Student: The target is ADP-ribosyl-(dinitrogen reductase) hydrolase from Acinetobacter.

Target sequence: MDVEEPALKFVFSPKISTKLADENHNVSEQEVREAFFNSDGRSLIDPREKHKTNPPTLWFVSETNKGRILKVCYVFDGEHTVYVKTAYEATDNIIRIFEKYSN

Starting nanobody: QVQLVESGGGVVQAGGSLRLSCAASGSISNAFTLAWYRQAPGNVRRLVAAIIVRADAINYEDSVRGRFTISRDNAENTVSLQMNSLKPEDTAIYYCNVLFLRRGQLSSYESWGQGTQVTVSS

Structure prediction before any mutation:
């Protein structure tokens, strides 16, 4: 165990937990945490949400500890809480978009 | 661990302006968030404004939106809070905060400044 208590908290609502576990996603909560912390921190804003909601929905592409490449969508409260909205394996197209725009 | 030092607090009349500054001892360009919090007497510390650094997204508490502006300067390793149209309700100790992620460790950490007092008289 590497650390003092983590400052960030991840929230998976019951509906999101069920969705992530289904056959179409098959992503565990641990895999989402791994992808999040393995990321270099780059995230993109959903352009449809730019000024419609606060906080905006964000997404990124990253890999799990075992190398599985995920797209993760989340809302961050600006303090310490990440609300996970979805996660699934990233397609090649999603990876290219992410790398092009996350600079 | 990054050290944070706030400055710019003071006493100002209602309707006035102040600019808070937070100097970091190291780079903040890789932070996850840069934030200002405040704590009024007898209350819990509450978020005022945060920059989600790598998304260039900014989140404000509703009561300060349109009056306060958070900004950063990566070259100077500073975070600032411009406070306009100040009200007595803005009286508080203001704290600078930086949150970092540790890649591959499933961990995060944050640093806090010592705080700077802002007092808005009516």
């Amino acid at each position: 165990m590497d650390v003092e208590e983590p400052a960030l908290k991840f929230v998976f609502s019951p509906k999101i937990s069920t969705k992530l576990a289904d056959e179409n996603h098959n992503v565990s909560e641990q895999e989402v945490r791994e992808a999040f912390f393995n990321s270099d921190g780059r995230s993109l804003i959903d352009p449809r949400e730019k000024h419609k909601t606060n906080p905006p929905t964000l997404w990124f592409v990253s890999e799990t500890n075992k190398g599985r490449i995920l797209k993760v969508c989340y809302v961050f409260d600006g303090e310490h809480t990440v609300y996970v909205k979805t996660a699934y394996e990233a397609t090649d197209n999603i990876i290219r978009i992410f790398e092009k725009y996350s600079n | 661990q990054v050290q944070l030092v706030e400055s710019g607090g003071g006493v100002v009349q209602a309707g006035g302006s102040l600019r808070l500054s937070c100097a970091a001892s190291g780079s903040i360009s890789n932070a996850f968030t840069l934030a200002w919090y405040r704590q009024a007497p007898g209350n819990v510390r509450r978020l005022v404004a945060a920059i989600i650094v790598r998304a260039d997204a900014i989140n404000y508490e509703d009561s300060v939106r349109g009056r306060f502006t958070i900004s950063r300067d990566n070259a100077e390793n500073t975070v600032s809070l411009q406070m306009n149209s100040l009200k007595p309700e803005d009286t508080a100790i203001y704290y600078c905060n930086v949150l970092f992620l540790r890649r591959g460790q499933l961990s995060s950490y944050e640093s806090w400044g010592q705080g700077t007092q802002v007092t808005v008289s009516s």

Tutor: Every structure and outcome here is a computed prediction, with no measurement behind it.

Student: For the first round, numbering each chain sequentially, does A57V make this binder stickier to the target?

Tutor: Yes, it is predicted to be stickier. In the binder's CDR2, alanine only grazes target I45 and P56, while valine rests against both. Its extra methyl groups probably fill out this hydrophobic contact, outweighing a lost hydrogen bond from binder N59 to the target's D77 backbone. A57V is carried forward.

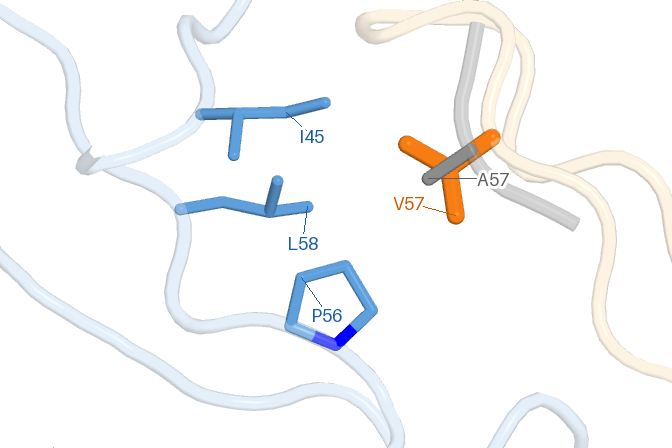
A57V beside target I45, P56 and L58, with the old side chain gray, the new one orange and target residues blue. Each close-up shows one of several predicted models, with close polar atoms joined by dashes; the text goes by what most predictions agree on, which may be fewer bonds.

Student: If the best design so far acquires R54Y and N59S, which direction would binding move?

Tutor: Sharply downward, most likely, so neither stays. In CDR2, tyrosine trades arginine's contact with target R42 for F36, G41 and a hydrogen bond to S39. The shorter serine loses touch with target P55. This round alone cannot divide the blame.

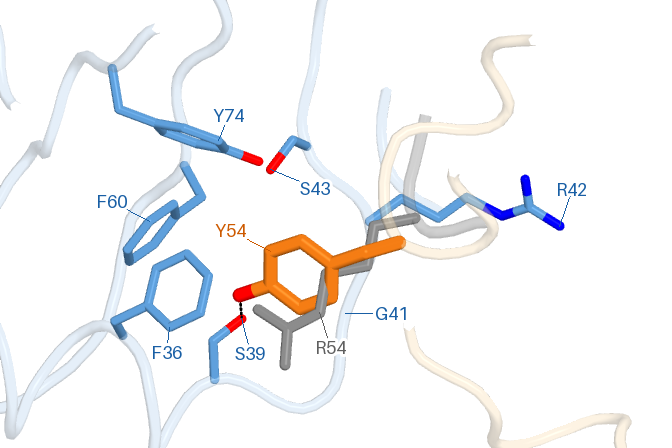
R54Y among target residues including F36, S39, G41 and R42.

Student: Would R54Y alone make the binder better?

Tutor: Probably not; it looks far worse and is dropped. The backbone hydrogen bond to target S43 survives, but the side chain moves from target R42 to G41. Binder D56 also loses its salt bridge to target R42, and binder L106 leaves target E34. A rigid ring may fit poorly here.

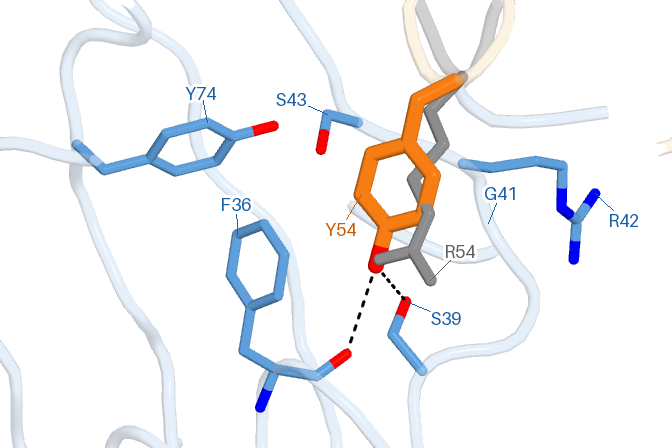
R54Y alone, near target G41, R42 and S43.

Student: My colleague thinks the T33Q and L99N variant binds more poorly than the best design so far. Is that true?

Tutor: Yes, it is predicted to be far worse, and is discarded. Beforehand, T33 in CDR1 lies against target F76, and L99 in CDR3 brushes target L8 and E79. Polar amides may suit these largely hydrophobic surroundings badly, but the variant cannot be placed reliably, so its contacts are unknown.

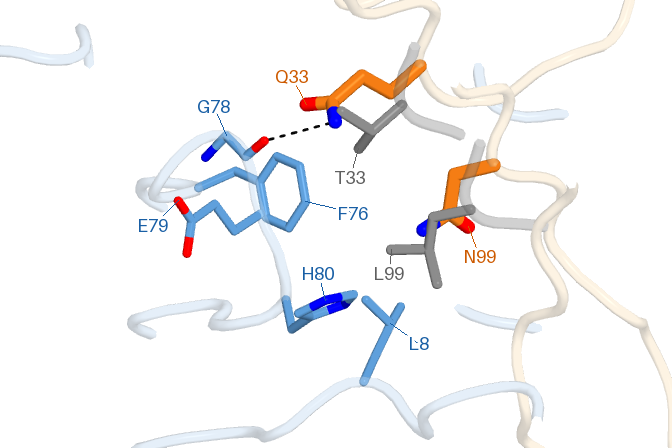
T33Q and L99N with target residues including L8, F76 and E79.

Student: Is the combination of F32M, A55S and L106M an upgrade?

Tutor: No, a predicted downgrade, so it is set aside. In CDR1, M32 keeps phenylalanine's contacts with target F36 and F76 but loses L8. Binder S55 meets target S43 and L58 as alanine does, and binder M106 adds target R33 to E34 and F37. Losing the broad aromatic ring could be the cost, though no mutation is isolated.

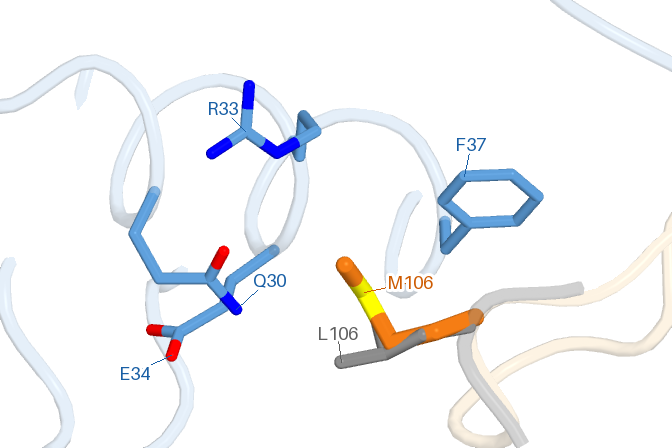
L106M beside target Q30, R33, E34 and F37.

Student: Would you expect V53I, L99Y and S107F to help this binder engage the target?

Tutor: No, they should hinder engagement badly, and none is kept. The original residues only skim the target: V53 at R42, L99 at L8 and E79, and S107 at F37. All three replacements are larger, so crowding is possible, but there is no trustworthy pose to confirm it.

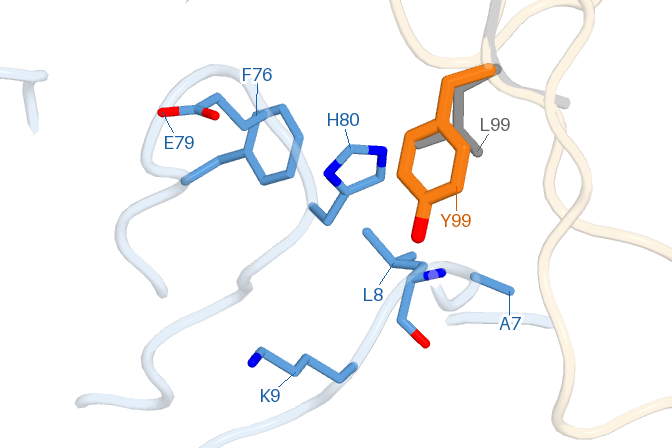
L99Y laid onto the earlier design's pose, near target L8, F76, E79 and H80.

Student: Do R54E, R103H and E110S make the binder stickier?

Tutor: No, far less sticky in the prediction, so they are dropped. Originally, binder R54 lies along target R42, while in CDR3, R103 forms a salt bridge with target D40 and E110 hydrogen-bonds to target H80. Changing three charges may upset these pairings, although the variant's placement is too uncertain to tell.

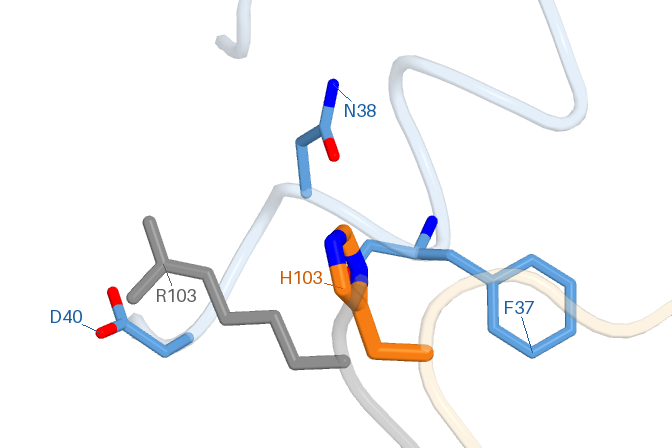
R103H laid onto the earlier design's pose, near target F37, N38 and D40.

Student: Suppose the best design so far acquires R54A. Where would binding go?

Tutor: Probably nowhere; it stays flat, and R54 remains. Alanine still touches target R42 and keeps the backbone hydrogen bond to S43, so the long side chain seems dispensable. Binder D56 again loses its salt bridge, which suggests that this loss alone does not explain the R54Y result.

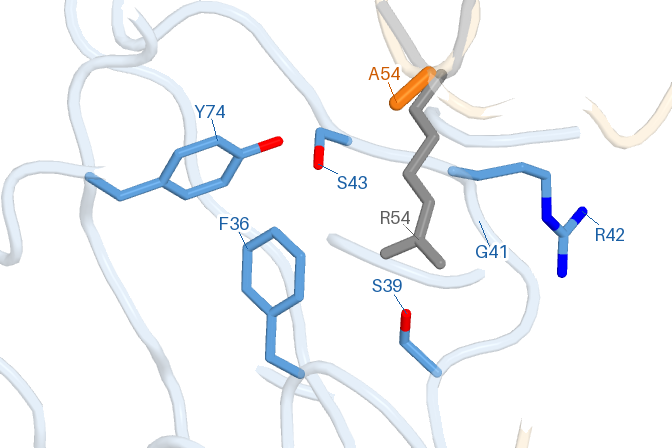
R54A near target G41, R42 and S43.

Student: Would A55P with S111N make the binder better?

Tutor: Probably, yes, and both are carried forward. In CDR2, proline keeps alanine's contacts with target S43 and L58 and adds L44 and I45. Its ring offers more nonpolar surface and may steady the loop. In CDR3, N111 just reaches target D2 and V3, whereas serine has no stable contact. Their separate contributions are unresolved here.

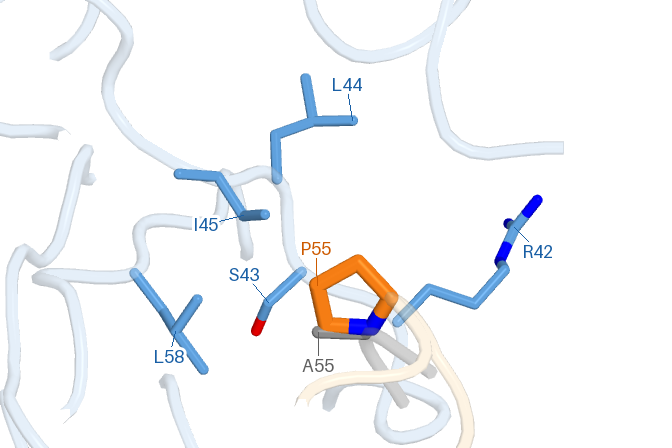
A55P beside target S43, L44, I45 and L58.

Student: My colleague expects I52G, R103H and L106I to weaken binding relative to the best design so far. Do you agree?

Tutor: Yes, predicted binding falls steeply, and they are rejected. I52 in CDR2 spans target L58 and F76, a hydrophobic contact that glycine cannot supply, and binder P55 also loses target S43 and L58. Binder H103 retains the hydrogen bond to the target's N38 backbone but leaves S39, while binder I106 loses target R33. I suspect the gap left by I52G, though it is not tested alone.

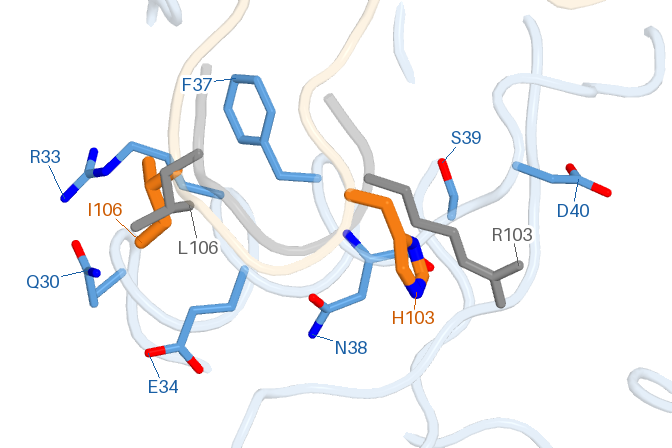
R103H and L106I near target R33, E34, F37 and N38.

Student: Is G104Q with S107N an upgrade?

Tutor: No, more of a sidegrade in the prediction, so neither is adopted. In CDR3, Q104 loses glycine's backbone hydrogen bond to target F37, while position 107 brushes that residue either way. Binder F32 gains contacts with target L8 and G41, perhaps compensating.

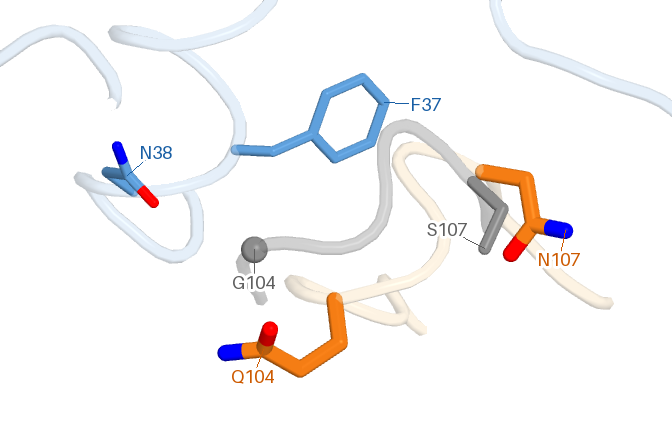
G104Q and S107N beside target F37 and N38.

Student: Would you expect A50S, L99R and R103K to help engagement?

Tutor: Yes, they should help, and all three are kept. In CDR2, serine turns a simple contact with target G78 into a hydrogen bond to its backbone. Binder R99 settles against target L8, which leucine only grazes, plausibly using its long aliphatic stem. Binder K103 still touches target N38 but gives up arginine's hydrogen bond. Binder G104 switches its hydrogen bond from target F37 to N38, and framework Y37 gains one to target E79. The credit belongs to the set.

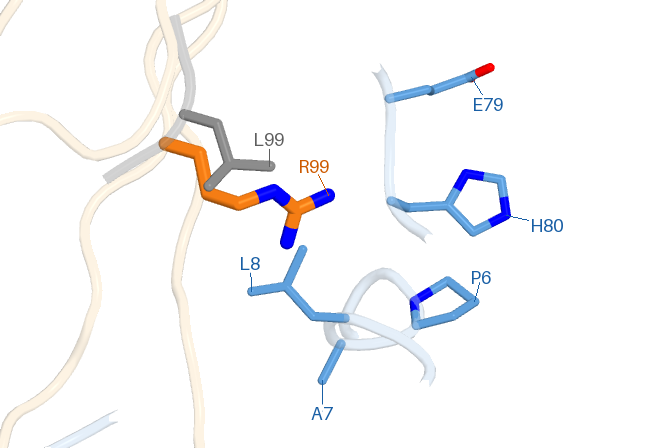
L99R among target P6, A7, L8, E79 and H80.

Student: Do I52M, P55A and K103R make this binder stickier?

Tutor: No, it is modelled as much less sticky, so they are discarded. Binder M52 adds target Y74 to L58 and F76, but binder A55 loses target L44 and I45, and binder R103 only skims target N38 and its neighbors. The backbone hydrogen bond between binder R54 and target S43 also disappears, suggesting a less well seated CDR2.

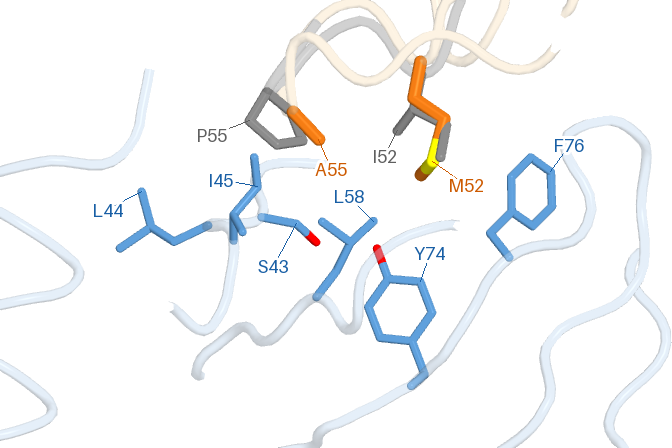
P55A and I52M near target L44, I45, L58, Y74 and F76.

Student: If the best design so far takes on L101T and L106T, which way would binding move?

Tutor: Far downward, most likely, so both CDR3 leucines stay. L101 covers target F36, F37 and D40, whereas threonine keeps only F36. L106 lies across target R33, E34 and F37, whereas threonine scarcely reaches F37. The shorter, more polar side chains probably leave this helix's aromatic face poorly covered.

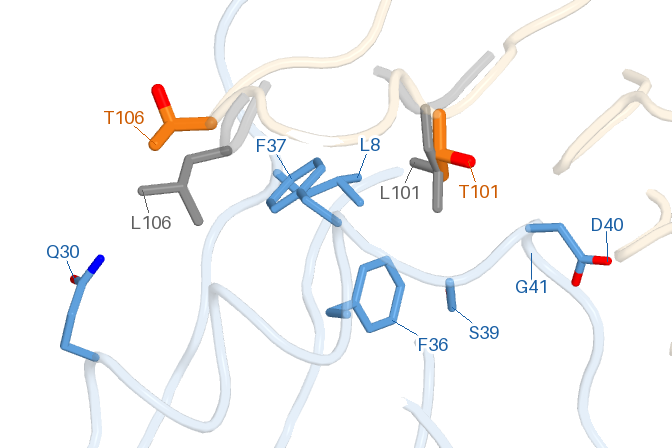
L101T and L106T with target residues including F36, F37 and D40.

Student: Would T33A, P55A and R99L make the binder better?

Tutor: Probably not; it looks far worse, and none is retained. Binder A33 still meets target F76, and binder L99 touches F76 as well as target L8. However, binder A55 keeps only target S43, the pose shifts, and the hydrogen bonds from binder Y37 and G104 vanish. That rearrangement makes any single cause hard to identify.

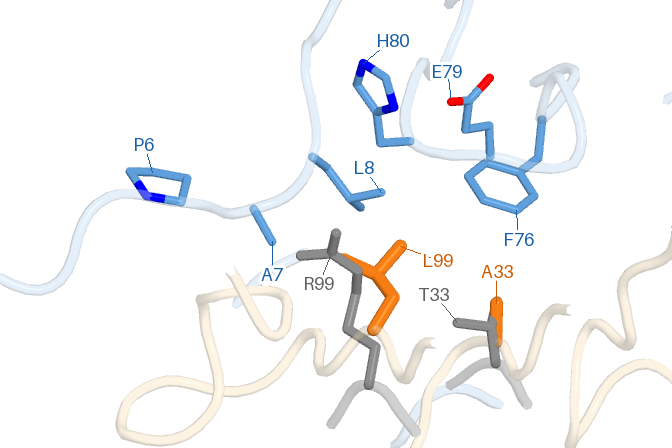
R99L and T33A near target L8, F76 and E79.

Student: Is my colleague right that a variant with F32M, R54Y and V57F binds more poorly than the best design so far?

Tutor: Yes, far more poorly by prediction, so it is dropped. It alters binder F32's fit against target L8, F36 and F76, binder R54's against target R42, and binder V57's against target I45 and P56. No dependable pose emerges to explain the result, though R54Y is already damaging alone in an earlier design.

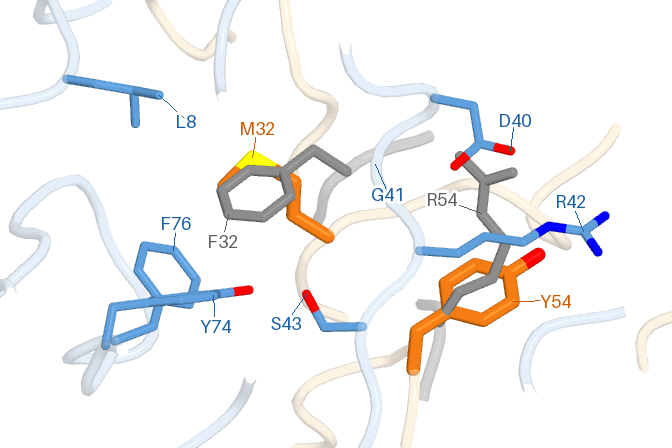
R54Y and F32M near target L8, R42, S43 and F76.

Student: Is P55A by itself an upgrade?

Tutor: No, a large predicted downgrade, so proline stays. Alanine holds on to target S43 and L58 but loses L44 and I45. This isolates the proline's value, probably a mix of nonpolar contact and loop rigidity, and suggests that it drives the earlier gain from A55P with S111N.

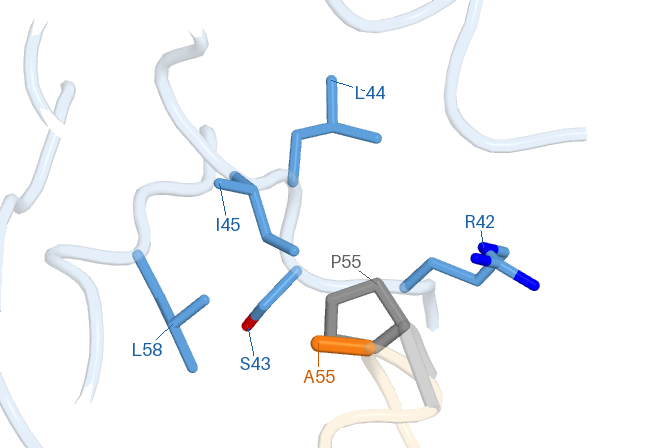
P55A beside target S43, L44, I45 and L58.

Student: Would you expect S50A, V57A and L106Q to help the binder engage?

Tutor: No, they should hinder engagement, and are left out. Binder A50 lacks the hydroxyl that bonds to target G78, binder A57 trades target P56 for L58, and binder Q106 retains only target F37. New hydrogen bonds to the target's D77 and E79 backbones apparently fail to compensate, with those from binder Y37 and G104 also gone.

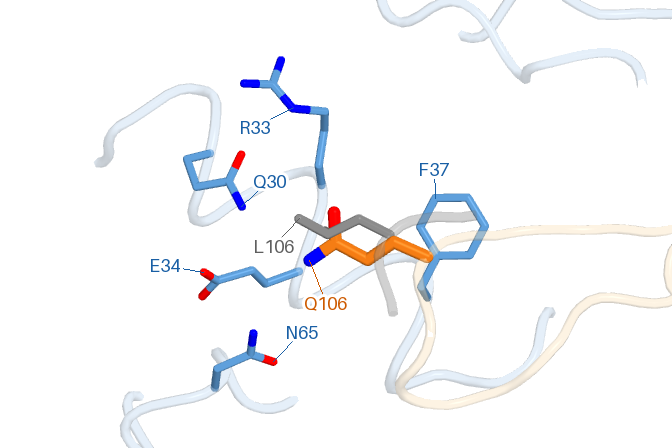
L106Q near target R33, E34 and F37.

Student: Which design is best overall?

Tutor: The one carrying A50S, A55P, A57V, L99R, R103K and S111N. It is predicted to be far better than the start, with a confidently modelled interface.

Final sequence: QVQLVESGGGVVQAGGSLRLSCAASGSISNAFTLAWYRQAPGNVRRLVASIIVRPDVINYEDSVRGRFTISRDNAENTVSLQMNSLKPEDTAIYYCNVRFLRKGQLSSYENWGQGTQVTVSS

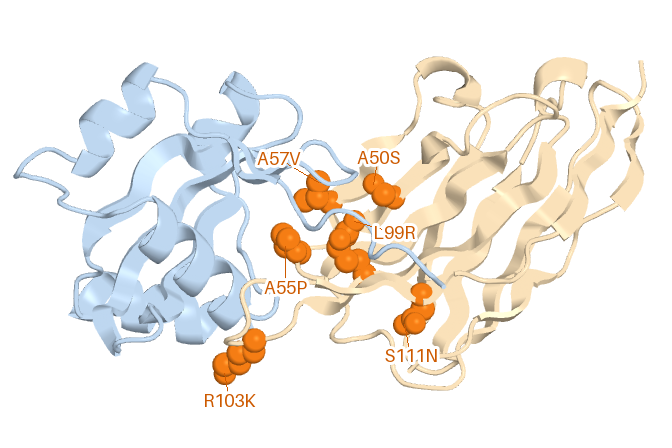
The final complex, with the target pale blue, the binder pale orange and side chains that differ from the start as orange spheres.

Student: What does this target want from a binder?

Tutor: The predictions favor compact nonpolar side chains in CDR2, most clearly proline at 55 and valine at 57, against the target patch around I45. Each is supported by a single mutation.

Evidence from combined mutations is less direct. It favors the binder's aromatic F32 and branched I52 against target F76, and leucines at 101 and 106 over the target helix bearing F37. It also supports a small hydrogen-bond donor at binder position 50 for the target's G78 backbone, together with the long side chains of binder R99 and K103.

Binder position 54 bonds through its backbone and accepts arginine or alanine. The predictions argue against putting tyrosine there, removing the proline at 55, or swapping the main hydrophobic contacts for short or polar side chains.